Target, the ICEBs1 excisionase from Bacillales: MSNTRHFYDAKDVSLILGVSERTAYYRIQEMNKELKSKGYYAEQGKIPKLYFHEKYPFIPKSEEAISK

Starting binder, a 125-residue nanobody: EVQLVESGGGLVQPGGSLRLSCAASGFTSSSGYVAWFRQAPGKEREGVSGIFLRSGFTYYADSVKGRFTISSDNAKNTVYLQMNSLRPEDTAVYYCARYYYSSSSSSSYISPVYWGKGTLVTVSS

Here is the predicted structure of the unmutated complex.
Amino acid sequence: MSNTRHFYDAKDVSLILGVSERTAYYRIQEMNKELKSKGYYAEQGKIPKLYFHEKYPFIPKSEEAISK
Amino acid sequence: EVQLVESGGGLVQPGGSLRLSCAASGFTSSSGYVAWFRQAPGKEREGVSGIFLRSGFTYYADSVKGRFTISSDNAKNTVYLQMNSLRPEDTAVYYCARYYYSSSSSSSYISPVYWGKGTLVTVSS
């Protein structure tokens, strides 16, 4: 199971953005560098869903998509 | 099976217009989010416009506001992108994507996601 309740992994991001898993991994890595710079814990290979949607606002969160 | 097919791309002069279509087959759900993305040579794929199928609520990238209009025809299971006042920087392969959302819990996620193969738009004099 590639998903978690609060994180996307590289496979998830690959599907969401339509890019290779390698590209998705590097984009997660970039976002995690930003999180670390803000003092947040960053787990390798995963990105918090909320932070992902702040960086990719064109892709609505599940709750927003369901309500609309 | 579920498929998305883009069409309507082509070669057009600056200031011209094109209408892209994203036809879906294999499902008829009135829920979800359909977005157009584009990718120019040497650039990252970027969002262009999106529409919530149930409400009709729309989003546009700043670079296309006032020039592009997204719409849907639920009877035809098709989403359109009307592109007016085209510029050379609009040259790209345009992709549509359909996002389904789980409503099962606070651990909801985007799955499944479907992508089209893309349609080329070239804006050149």

The site joins a helix end on the target, Leu15 to Gly18, with its loop from Pro57 to Ser62. The nanobody meets it with all three CDRs and some framework, and is numbered sequentially rather than by an antibody scheme. Structures and binding effects alike are computed from models, not measured. Each trial edits the template, the best binder so far, and is compared with it.

If you make Tyr101His and Ser108Gly in CDR3, predicted binding goes down. Tyr101 hydrogen-bonds to the backbone of target Pro60 and lies along Pro60 to Ser62, whereas the shorter histidine meets only target Ile66. Position 108 stays marginal. The lost tyrosine contacts are a plausible cause.

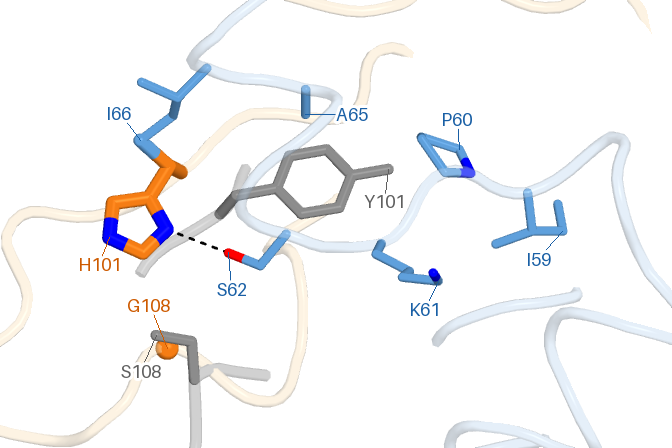
Tyr101His and Ser108Gly near target Pro60, Lys61, Ser62 and Ile66, with old side chains gray, new ones orange and target residues blue. These views use one predicted model apiece and draw its polar contacts as dashes; the description keeps to bonds found in a majority of the models.

The predicted affinity conferred by Tyr33Asp in CDR1 and Ser55Glu in CDR2 trails the template's by far. Tyr33 hydrogen-bonds to the backbone of target Phe58 and rests against Pro60, while Ser55 has no lasting contact. The variant cannot be placed reliably, perhaps because aspartate lacks the ring and its reach.

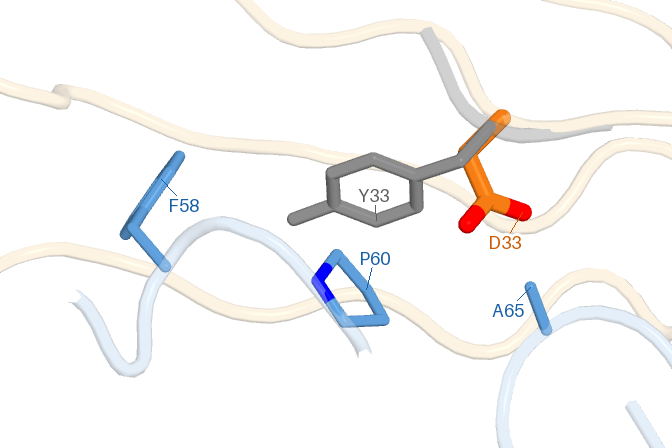
Tyr33Asp, laid onto the template's pose, near target Phe58 and Pro60.

Ser108Gly is next modeled alone, and it appears to leave binding about the same. Serine grazes target Lys49 and Ser62, and glycine grazes Tyr8 and Lys61. This points to Tyr101His as the likely liability in the first trial. The template keeps its serine.

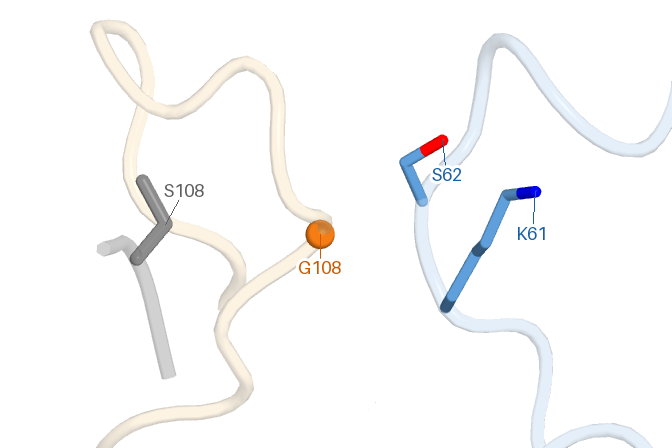
Ser108Gly near target Lys61 and Ser62, with the old binder laid onto the new pose.

Predicted binding after Arg54Glu in CDR2 and Val113Phe in CDR3 is worse than the template's. Neither residue at 54 holds a contact. Valine fits against target Leu15 and Ile16, but phenylalanine meets Tyr56 and Pro57 in a different pose. The ring may be too large, though the charge reversal could also matter.

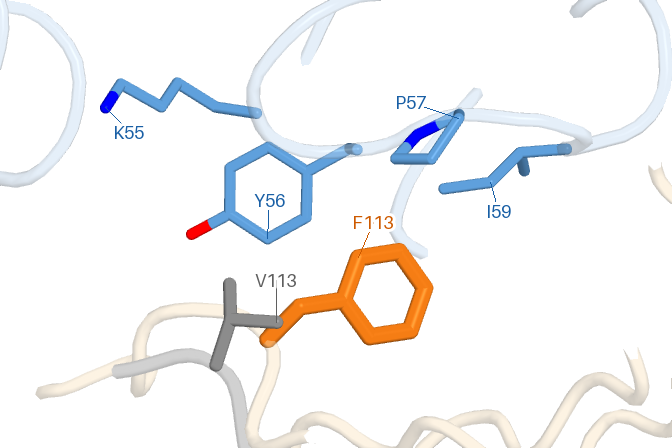
Val113Phe near target Tyr56 and Pro57, with the old binder laid onto the new pose.

If you make Gly50Phe in CDR2, expected binding drops. Glycine only brushes target Phe58, while the new ring presses on Phe58 and Pro60. However, the binder's Tyr33 loses its hydrogen bond and Tyr101 its packing with target Pro60, suggesting that the bulk displaces more useful contacts.

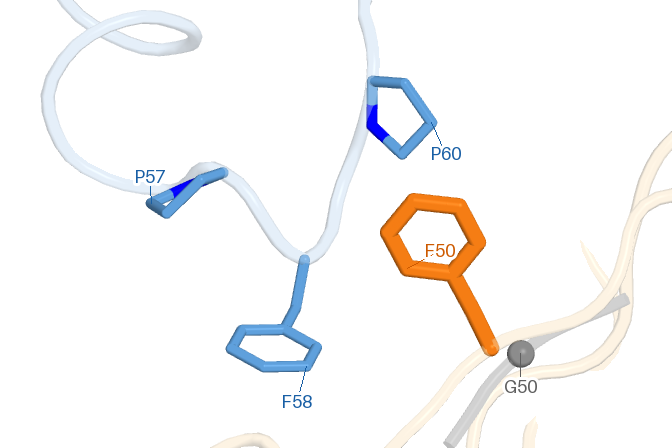
Gly50Phe beside target Pro57, Phe58 and Pro60.

The predicted affinity with Ser107Ala and Val113Leu, both in CDR3, falls short of the template's. Ser107 has no steady partner, whereas Val113 sits against target Leu15 and Ile16. The variant's placement is uncertain, but a second setback involving a larger residue at 113 hints at limited room.

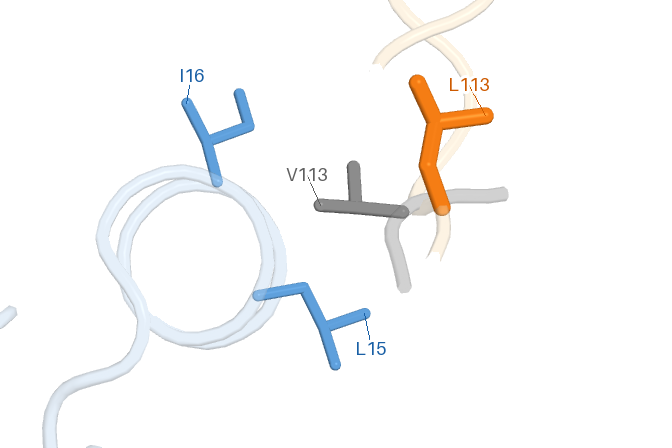
Val113Leu beside target Leu15 and Ile16.

Modeling Tyr109Gln in CDR3 appears to leave binding essentially unaffected. The tyrosine skims target Tyr8 and Lys49, and glutamine hydrogen-bonds to Lys49. An exposed hydrogen bond competes with water, which may be why it earns little. Tyr109 stays.

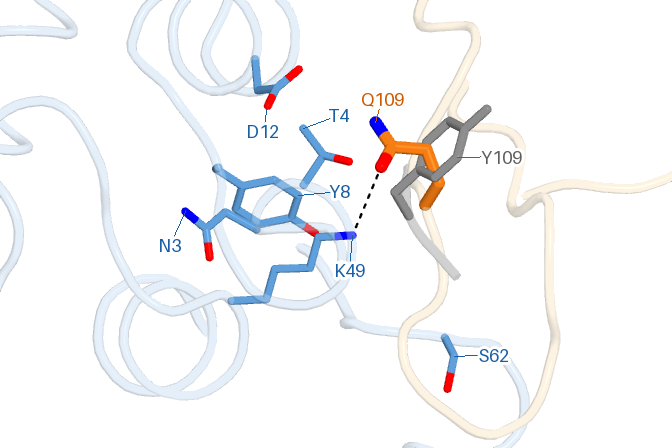
Tyr109Gln near target Tyr8, Asp12 and Lys49.

Predicted binding after Ala35Gly in CDR1 and Arg54Ser in CDR2 is far worse than the template's. Ala35 touches target Phe58, Arg54 has no regular partner, and the variant finds no dependable pose. Glycine removes a methyl group and may loosen the fold, but neither edit is isolated.

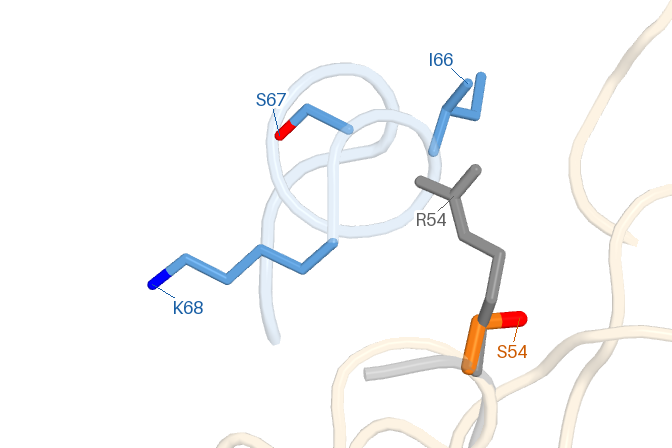
Arg54Ser, laid onto the template's pose, near target Ile66, Ser67 and Lys68.

If you make Tyr33Thr, predicted binding falls sharply. No reliable pose replaces the one in which tyrosine engages target Phe58 and Pro60. Threonine keeps a hydroxyl, but probably holds it too close to the binder's backbone to reach the target. The loss of this ring could also account for the earlier Tyr33Asp result.

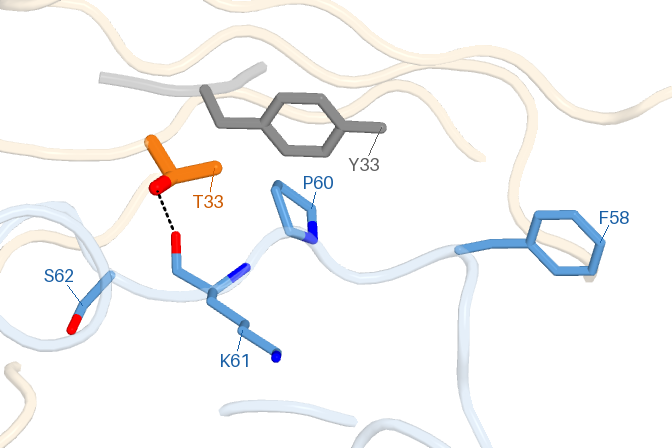
Tyr33Thr near target Phe58, Pro60 and Lys61.

The computed affinity conferred by Tyr59Glu in CDR2 lags far behind the template's. Tyrosine makes only glancing contact with target Phe58, yet the variant cannot be docked with confidence. So light a contact hardly explains the loss, although a charge may be unwelcome beside that nonpolar ring.

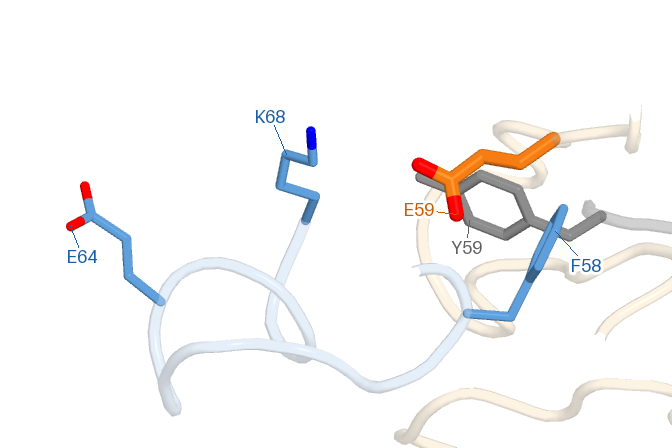
Tyr59Glu near target Phe58, Glu64 and Lys68.

What is modeled next is Leu53Pro in CDR2 with Ser108Gly, and the pair appears to enhance binding. Position 53 holds no contact before or after. Gly108 gains a backbone hydrogen bond to target Tyr8, and framework Arg45 now leans on target Gly18. Since Ser108Gly alone is neutral, proline seems to contribute, perhaps by stiffening CDR2. Both edits enter the template.

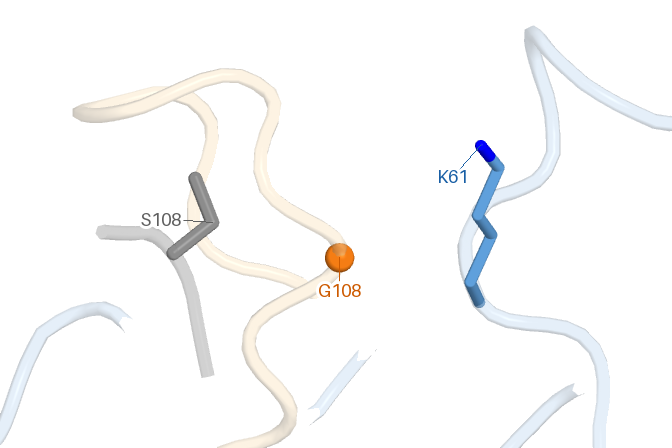
Ser108Gly near target Lys61, with the old binder laid onto the new pose.

Predicted binding after Phe57Leu in CDR2 is weaker than the new template's. Both side chains contact target Ile66, but the binder's Arg45 loses its packing with target Gly18. The smaller leucine may seat the binder less well.

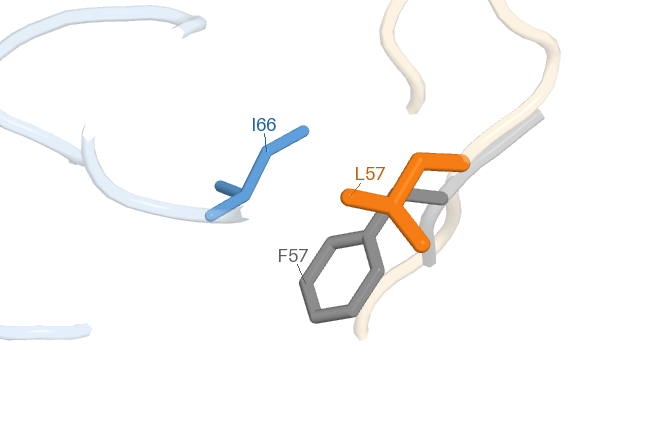
Phe57Leu beside target Ile66.

If you make Phe52Trp in CDR2 and Ile110Leu in CDR3, predicted binding declines. Tryptophan keeps phenylalanine's contacts with target Pro60, Glu63 and Ile66, adds Ser62 and hydrogen-bonds to Glu63. Leucine keeps target Ile16 and adds Ile59. Meanwhile, framework Phe37 loses target Ile59, and the binder's Ser55 loses its hydrogen bond to target Glu63. The new contacts seem to come at the expense of existing ones.

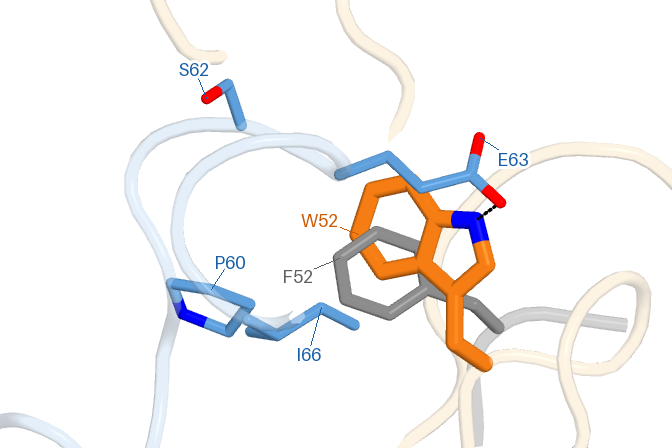
Phe52Trp among target Pro60, Ser62, Glu63 and Ile66.

The expected affinity conferred by Arg54Gly and Ile110Ser is far below the template's. Arg54 just reaches target Glu63, Ile110 nestles against target Ile16, and the variant's position is unresolved. Serine would give up nonpolar contact and glycine could loosen CDR2, so either may be responsible.

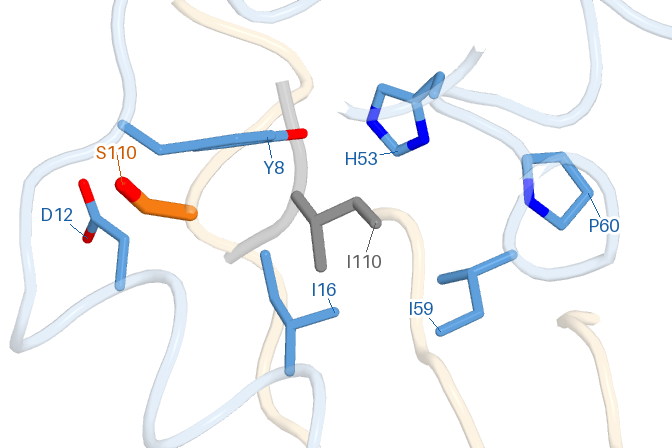
Ile110Ser near target Tyr8, Ile16, His53 and Ile59.

Modeled together, Phe57Tyr and Ile110Val appear to leave binding roughly unchanged. Tyrosine retains the contact with target Ile66. Valine retains target Ile16 and adds a backbone hydrogen bond to Tyr8. Keeping a ring at 57 and a branched nonpolar residue at 110 seems tolerable, but neither edit is carried forward.

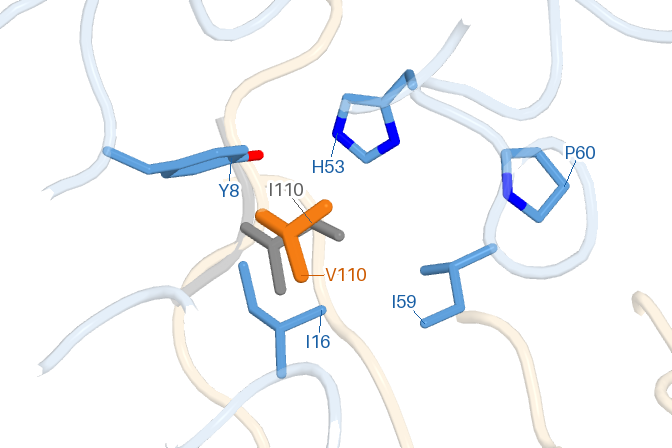
Ile110Val near target Tyr8, Ile16, His53 and Ile59.

Predicted binding after Gly50Trp is much worse than the template's. Glycine sits just within reach of target Phe58, and with tryptophan no trustworthy pose emerges. The penalty grows from phenylalanine to tryptophan, as you would expect in a cramped space.

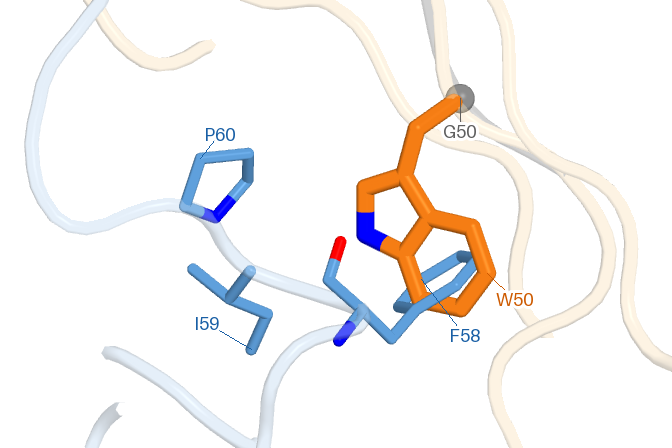
Gly50Trp, laid onto the template's pose, near target Phe58, Ile59 and Pro60.

If you make Pro112Ala in CDR3, predicted binding goes up markedly. Neither residue keeps contact with the target, so the effect looks indirect. The binder's Gly108 gains a backbone-to-backbone hydrogen bond with target Ser62, and its Tyr109 settles against target His53 and Lys61, although Phe57 lets go of target Ile66. Removing proline's constraint plausibly lets CDR3 fit more closely. Ala112 joins the template.

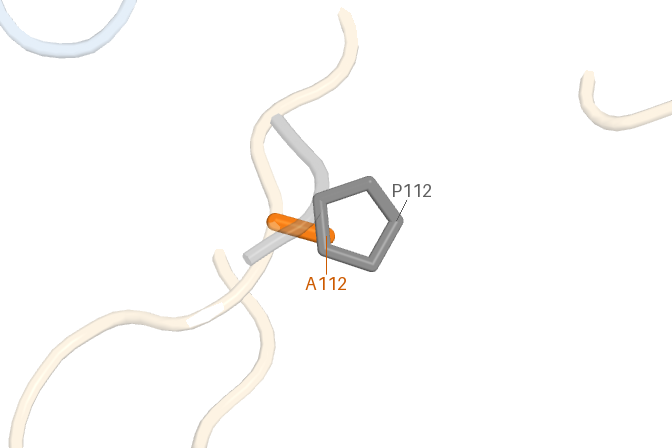
Pro112Ala, with no target residue close enough to be drawn.

The predicted affinity conferred by Ile110Lys trails this template's by a wide margin. Ile110 lies against target Ile16 and His53 and hydrogen-bonds through its backbone to Tyr8, whereas lysine holds no contact. The pose shifts, and despite some new contacts elsewhere, the binder's Phe52 loses target Ser62, Glu63 and Ile66. A charged side chain seems ill suited to this largely nonpolar spot.

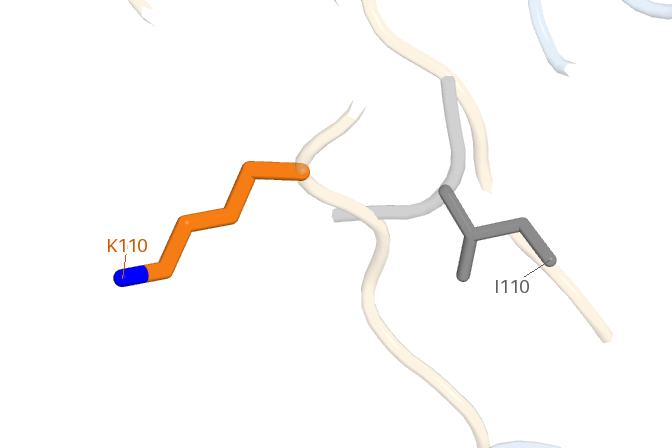
Ile110Lys, with the old binder laid onto the new pose and no target residue close enough to be drawn.

The best design overall carries Leu53Pro, Ser108Gly and Pro112Ala. Its interface is modeled with confidence, and its predicted binding is far better than at the start.

Final binder: EVQLVESGGGLVQPGGSLRLSCAASGFTSSSGYVAWFRQAPGKEREGVSGIFPRSGFTYYADSVKGRFTISSDNAKNTVYLQMNSLRPEDTAVYYCARYYYSSSSSSGYISAVYWGKGTLVTVSS

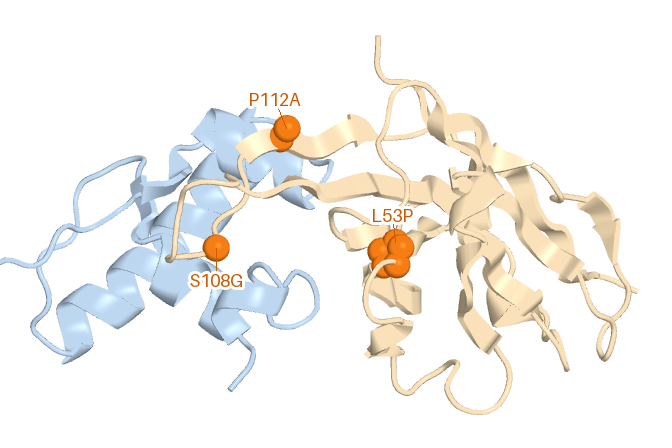
The whole final complex, with the target pale blue, the binder pale orange and side chains that differ from the start as orange spheres.

Against this target, the predictions favor aromatic side chains around its Phe58 to Ser62 stretch. Keep the binder's Tyr33 and probably Tyr101, which combine packing with hydrogen bonds to the target's backbone, along with Tyr59, Phe37 and Phe52. Around target Leu15 and Ile16, they favor compact, branched nonpolar residues, Ile110 and Val113, supported by the untested Tyr99 and Trp115. The final model also pairs the binder's Glu44, Arg54 and Ser55 with target Arg27, Glu64 and Glu63, respectively, though no trial isolates these polar links.

The predicted gains appear to come from loop shape, with Pro53, Gly108 and Ala112 together leaving CDR3 and its Tyr109 well seated. The models argue against large rings at binder position 50, short polar residues at 33, glutamate at 59 and lysine at 110, and less firmly against enlarging 113. They also discourage adding a contact that displaces those already in place.